# A two-helix minibinder against an archaeal DUF835 domain-containing protein

Target sequence: MKLTQGKFYLFEERVPLRTHQVLRKELDKGRKTLYISKNPPRLLRTQLDFDETRLSTMWLSARPSPECIPPMNLNIFEKNIMDFLEENHDGIVVLNGLDVLEMWNGFRPVLDVLARTQERVNSNGSNLLISLDPHNHYPEKLVKLEDISDEVISSYA

Starting binder sequence: SEERRREIEALIRRIRREARREYQAFLRERARIESEEEREELDRKFERYFEAQQDLLFYLQRQLLQA

This is the structural model for those sequences.
Amino acid sequence: MKLTQGKFYLFEERVPLRTHQVLRKELDKGRKTLYISKNPPRLLRTQLDFDETRLSTMWLSARPSPECIPPMNLNIFEKNIMDFLEENHDGIVVLNGLDVLEMWNGFRPVLDVLARTQERVNSNGSNLLISLDPHNHYPEKLVKLEDISDEVISSYA
Amino acid sequence: SEERRREIEALIRRIRREARREYQAFLRERARIESEEEREELDRKFERYFEAQQDLLFYLQRQLLQA
Repeated sequence: MKLTQGKFYLFEERVPLRTHQVLRKELDKGRKTLYISKNPPRLLRTQLDFDETRLSTMWLSARPSPECIPPMNLNIFEKNIMDFLEENHDGIVVLNGLDVLEMWNGFRPVLDVLARTQERVNSNGSNLLISLDPHNHYPEKLVKLEDISDEVISSYA
Repeated sequence: SEERRREIEALIRRIRREARREYQAFLRERARIESEEEREELDRKFERYFEAQQDLLFYLQRQLLQA
């Protein structure tokens, strides 16, 4: 599939296979990416096999490291995204770990951050890609996530 | 039952609150430590605590989804 710049894409999948297929094509075009993951960077690098010169990774972890975002601190999460988008007008933000953020912060605060991010990517010509397993979310919450997204790509019927 | 769901939700909120307090205490204690060896040991201790709380939150979330 082809990514339209300025859009928030929600990928409903058990593992981020479709998200990574799309991301690989965009990285090949030279787009820079901030990938925020619930998985440690070592595992992510094994899974992605991407050109690391264009891919910055951050881990949702309470470790006091510059490559870690404490998952209970949405201010740090949002600041990292907005700083990246300010510096990279056509950049790509990828999130694999929305369930971790919701678990620590509750649904509404996370939804609010994502809505603000969607507005920024719409105006900036960048992209937000979120990979999640819809079975990990209440149906009512999933509908609200789908409502703020621009496109939903589902691996399920 | 609705009562069980409310009890689980209250427990989730308590765990979040306590973990936030422990994280701030960890950062304060960490800032006072000059020894790299002592700092690394504190980091490992807090990481084990944090991961245990995260595992418990995952378990409780699954209980709510199945209820």

The site on the target combines a helical stretch around Met103 and Trp104 with loops bearing Ala62, Arg63, Pro64, Pro70 to Met72, and Tyr138. The 67-residue binder meets it with both helices, the first supplying positions 16 to 30 and the second 43 to 65.

All structures, and all verdicts on whether binding rises, falls or holds, are computed rather than measured. Each variant is compared with the baseline, the best design so far, and its mutations carry forward only if it ranks higher.

## R16K, Y23M, R30I, F58W

This variant ranks far lower than the starting design. The binder's Arg16, on the first helix, hydrogen-bonds to the backbone of target Glu102 and Met103, whereas lysine reaches only Met103. Ile30 scarcely grazes target Pro64, while Met23 and Trp58 keep their predecessors' partners. The lost contacts may matter, but no mutation is isolated.

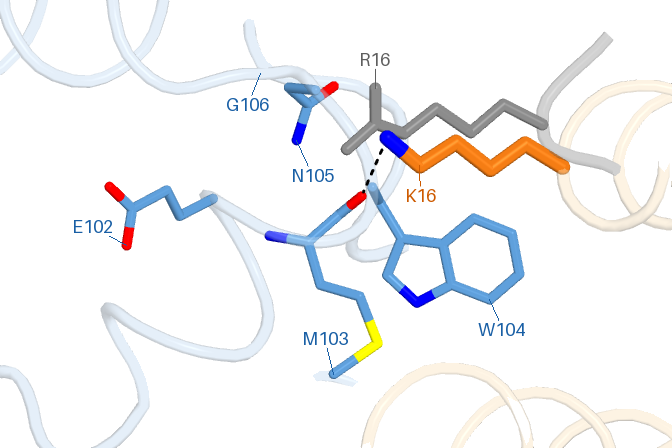
R16K beside target Glu102, Met103 and Trp104, with the old side chain gray, the new one orange and target residues blue. In every panel, a dashed line is a polar contact in that particular model; only those that persist from model to model count as bonds in the text.

## R20F, Y23M, R30V, D43V

These mutations are predicted to destabilize the complex. Phe20 still lies against target Met72, but its ring cannot make arginine's hydrogen bonds to Asn105 and the Trp104 backbone. Met23 trades target Ala62 for Met72, and Val30 lets go of Pro64, although Val43 touches both Arg63 and Pro64.

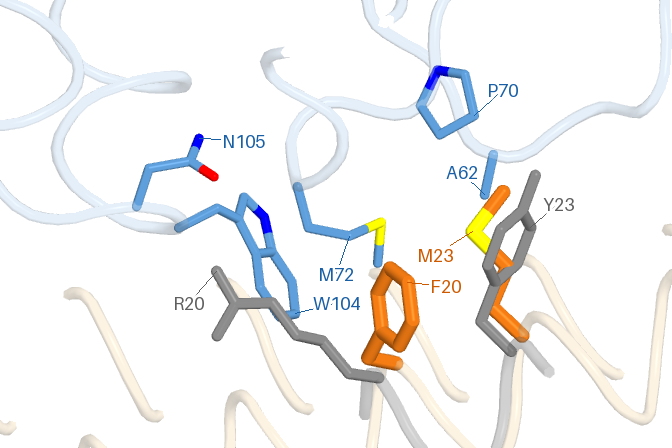
Y23M and R20F with target Ala62, Pro70, Met72, Trp104 and Asn105.

## R30K, E47W

The pair is computed to be unfavorable. On the second helix, Trp47 rests against target Ala62 and Arg63 but gives up glutamate's salt bridge to that arginine. Binder positions 26 and 30 both lose target Pro64, so the hold on this loop probably loosens.

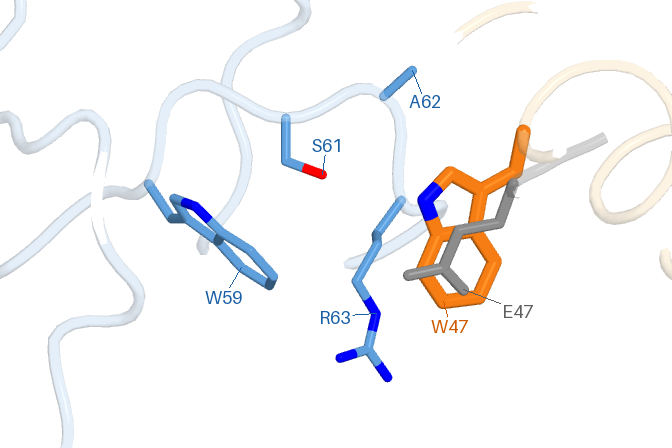
E47W near target Trp59, Ala62 and Arg63.

## R16K, A19R

Together these rank far lower. Lys16 again misses the backbone of target Glu102, suggesting that one amino group replaces arginine's broad guanidinium poorly. Arg19 touches target Trp104 as alanine does, adding bulk and charge without a new partner. Binder Leu64 also loses its backbone hydrogen bond to target Tyr138.

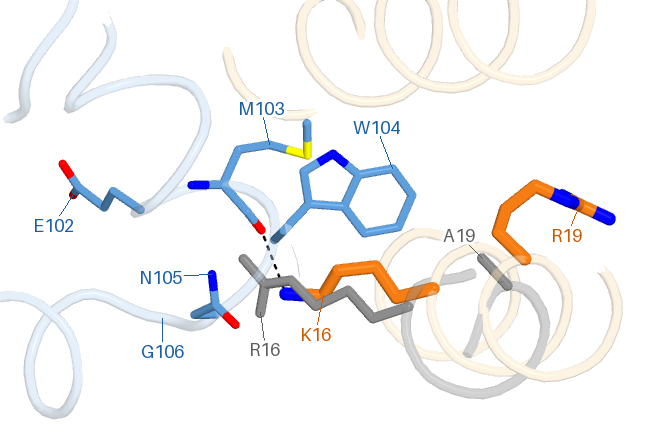
R16K and A19R along target Glu102 to Gly106.

## R30I, E47Y, F50Y, L65S

A large destabilization is predicted for this set. Tyr47 exchanges the salt bridge to target Arg63 for packing on it and Trp59, though binder Asp43 picks up the charge pairing. Ile30 hardly reaches target Pro64, and the small Ser65 loses Asn136. Tyr50 keeps all of phenylalanine's neighbors.

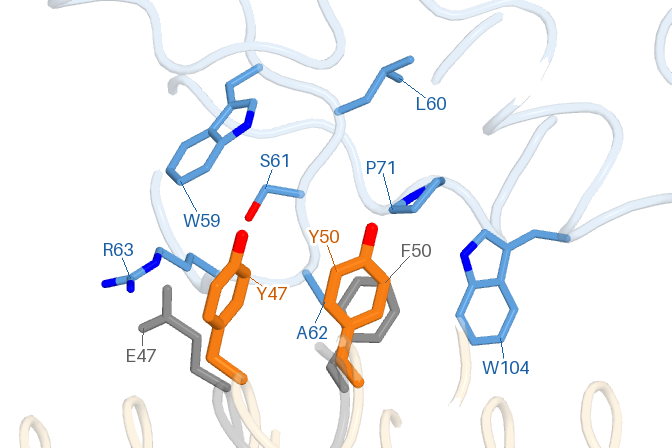
F50Y and E47Y with target Trp59, Ala62, Arg63, Pro71 and Trp104.

## R20L, F50Y

This variant ranks lower. Leu20 forfeits arginine's hydrogen bonds and only brushes target Met72. Tyr50 sits where phenylalanine does, among target Ala62, Pro71, Met72 and Trp104. Its hydroxyl gains no hydrogen bond in these largely nonpolar surroundings, which may add to the cost.

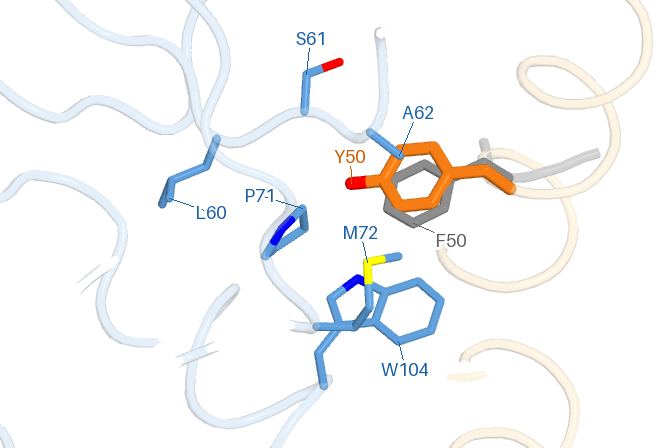
F50Y among target Ala62, Pro71, Met72 and Trp104.

## R16W, D43W, F50W, Q54V

The combination is computed to be unfavorable. Trp16 bonds to the backbone of target Met103 and Trp104 but loses Glu102. Trp50 no longer touches target Pro71, and the short Val54 drops glutamine's hydrogen bond to Trp104 while making little contact. Trp43 spreads across target Ala62 to Pro64, evidently without compensating.

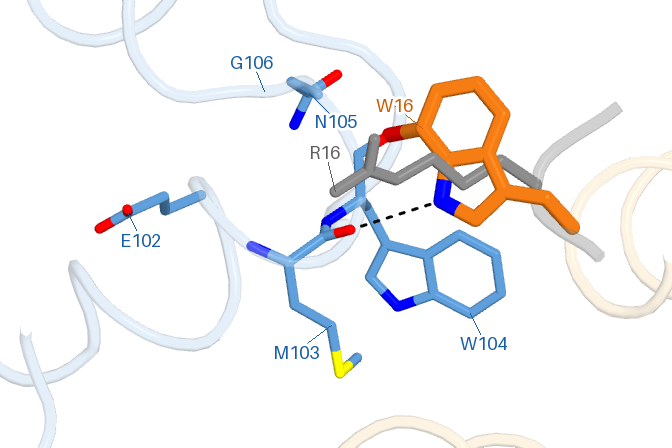
R16W beside target Glu102, Met103 and Trp104.

## R20I, D43L, E47P, F50E

These rank far below the baseline. Glu50 puts a charge into a nonpolar patch and loses target Pro71 and Met72. Pro47 removes a salt bridge and may strain the second helix, while Ile20 lacks arginine's hydrogen bonds. Leu43 keeps target Pro64, but binder Phe26 and Arg30 lose it.

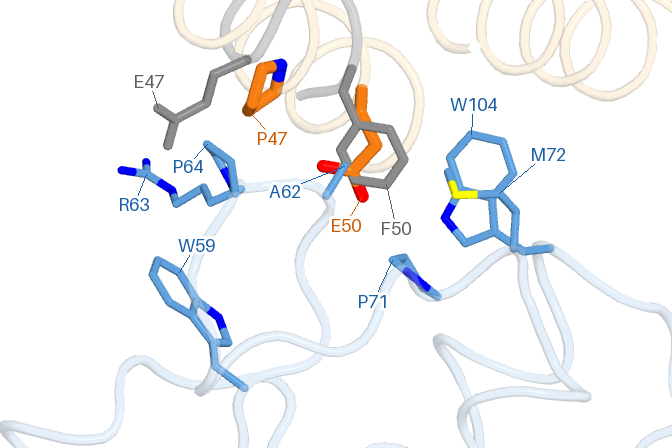
F50E and E47P with target Ala62, Arg63, Pro71, Met72 and Trp104.

## R16F, A19Q, F46A, E47Q

This set is predicted to destabilize the complex severely, and the binder cannot be placed reliably. Phenylalanine cannot supply Arg16's side-chain hydrogen bonds, and glutamine lacks Glu47's charge. Gln19 adds bulk beside target Trp104, and Ala46 removes a ring that may support the binder's fold. Which matters most is unresolved.

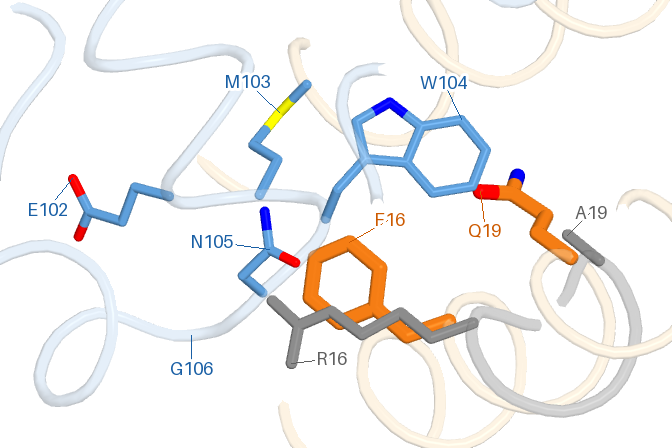
R16F and A19Q near target Glu102, Met103 and Trp104.

## R16N, D43F, F50W, Q54V

The variant ranks about level with the baseline and is not kept. Asn16 bonds to the backbone of target Trp104 in place of Glu102 and Met103, so that arginine is replaceable in some settings. Trp50 again loses target Pro71, but Val54 now sits against Met103 and Trp104, and Phe43 covers Arg63 and Pro64. Binder Glu40 takes over Glu47's salt bridge. The difference from the previous F50W, Q54V variant traces to positions 16 and 43.

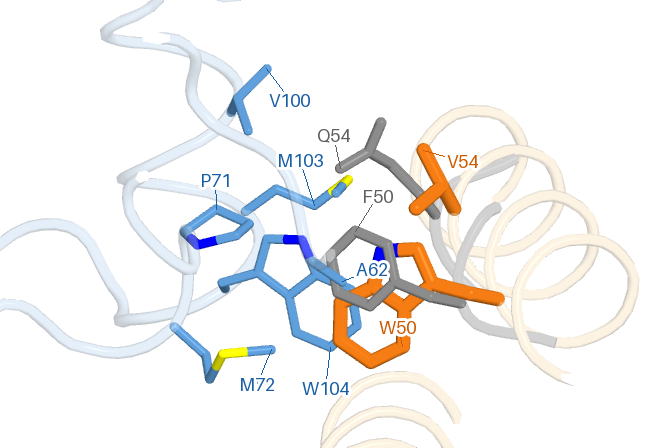
F50W and Q54V with target Ala62, Pro71, Met72, Met103 and Trp104.

## Y23K, F50W

The pair is computed to be strongly unfavorable, with no dependable binding pose. Since other Trp50 variants still dock, suspicion falls on Lys23, alone or in combination. It puts a flexible, charged chain where tyrosine's ring covers target Ala62 and Pro70.

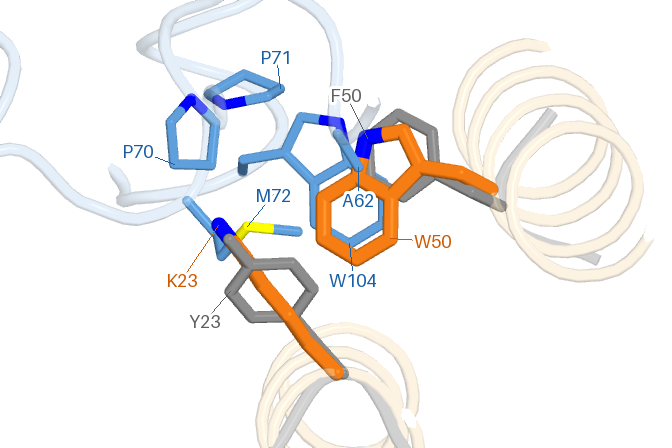
F50W and Y23K laid onto the baseline's pose, with target Ala62, Pro70, Met72 and Trp104.

## E47W, L65M

This variant ranks lower. Near the binder's C-terminus, Met65 adds contact with target His137 and a backbone hydrogen bond to Tyr138. Trp47, however, again loses the salt bridge to target Arg63, a plausible cost shared by both E47W variants.

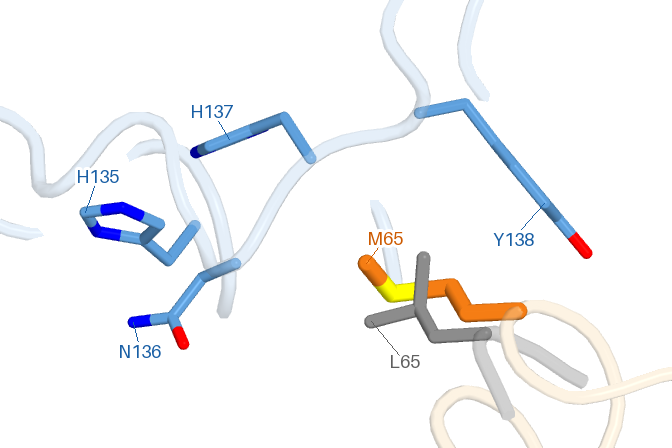
L65M beside target Asn136, His137 and Tyr138.

## R16E, F50Y, L64M, L65I

Heavy destabilization is predicted, and the binder's position becomes uncertain. Glu16 brings a negative charge toward target backbone that accepts hydrogen bonds from arginine, making it a likely contributor. Tyr50 docks in other variants, while the effects of Met64 and Ile65 near target Tyr138 cannot be separated out.

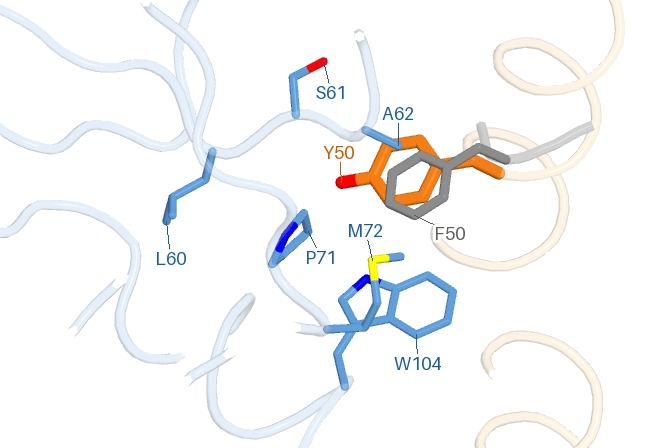
F50Y with target Ala62, Pro71, Met72 and Trp104.

## A19M, R30L, E47D, F58M

These mutations are computed to be roughly neutral, leaving the baseline in place. The shorter Asp47 loses the salt bridge to target Arg63, but Met19 extends from Trp104 to Met72, perhaps offsetting it. Leu30 and Met58 preserve the contacts with target Pro64 and Met103.

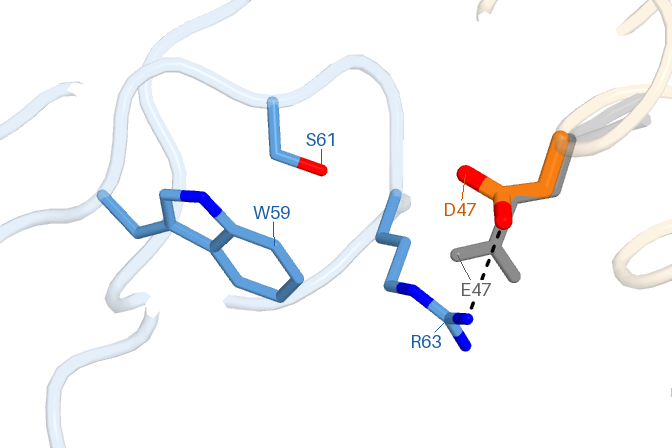
E47D near target Trp59, Ser61 and Arg63.

## Q54L, F58Y

This pair on the second helix ranks higher and becomes the baseline. Leu54 gives up glutamine's hydrogen bond to target Trp104 and lays a nonpolar side chain against both Met103 and Trp104. Tyr58 stays on target Met103 and adds packing and a hydrogen bond to Asp99, a natural partner for its hydroxyl. Either could explain the gain, which comes despite binder Leu64 losing its bond to target Tyr138.

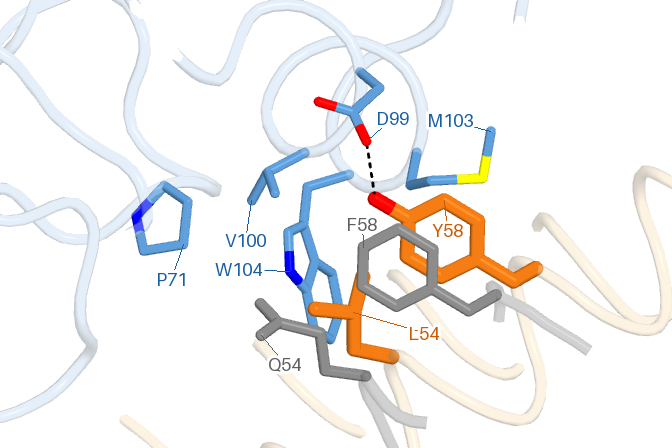
Q54L and F58Y with target Asp99, Val100, Met103 and Trp104.

## L57I, L65I

Against the new baseline, these are computed to be highly unfavorable. Ile57 retains target Met103 and Trp104, while Ile65 slips off Tyr138. That loss hardly explains so large a drop. Isoleucine branches closer to the backbone than leucine and may fit the helix or the surface less well.

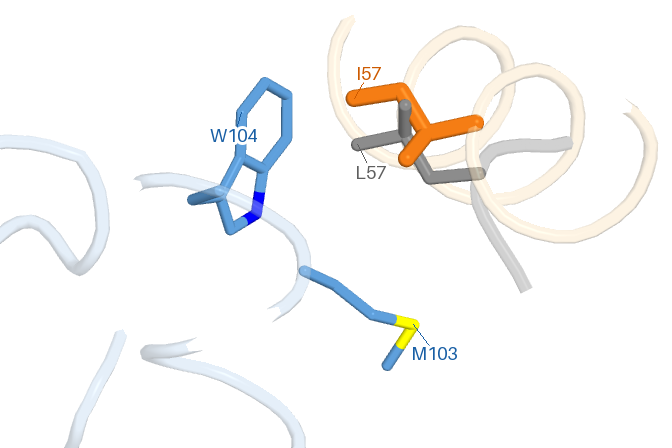
L57I against target Met103 and Trp104.

## F26Y, R30W, Q61N, L65E

This set is predicted to stabilize the complex and is carried forward. Tyr26 and Trp30 keep their positions' contact with target Pro64, joined by binder Leu27, and aromatic faces generally suit a proline ring. Asn61 stays on target Met103 and gains a backbone hydrogen bond to Tyr138, which Glu65 still touches. No single mutation can take the credit.

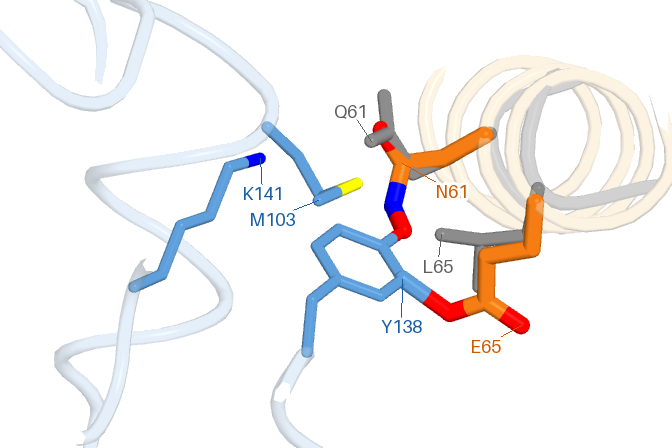
Q61N and L65E with target Met103, Tyr138 and Lys141.

## The final design

The best design carries F26Y, R30W, Q54L, F58Y, Q61N and L65E. It ranks higher than the start, and its interface is predicted with confidence.

Final binder sequence: SEERRREIEALIRRIRREARREYQAYLREWARIESEEEREELDRKFERYFEAQLDLLYYLNRQLEQA

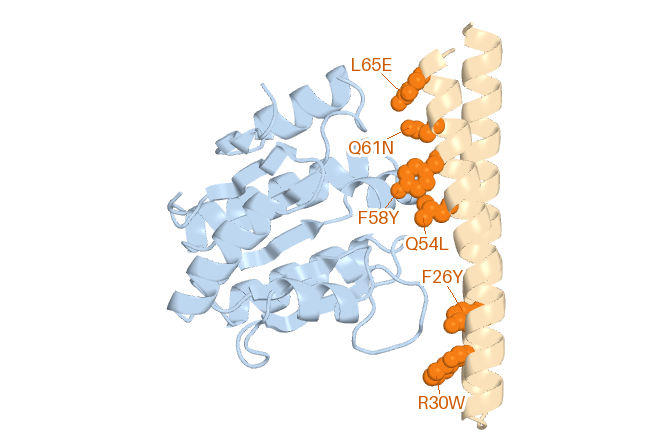
The final complex, with the target pale blue, the binder pale orange and side chains that differ from the start as orange spheres.

## What this target wants from a binder

The predictions favor a nonpolar center, with binder Phe50 among target Ala62, Pro71, Met72 and Trp104, and leucines at 54 and 57 against Met103 and Trp104. Along the target's loops they favor rings, with binder Tyr23 over Pro70, and Tyr26 and Trp30 at Pro64.

Polar groups are favored where they have partners. Binder Arg16 and Arg20 bond to the target backbone around Trp104, Tyr58 bonds to Asp99, and Asn61 uses its backbone to reach Tyr138. Glu47 pairs with target Arg63, although variants without this bridge can break even.

The predictions argue against lysine or glutamate at binder position 16, hydrophobic replacements for Arg20, losing the ring at 23, aromatics or proline at 47, glutamate or tyrosine at 50, and isoleucines at 57 and 65. Every variant combines mutations, so these preferences for individual positions remain inferences.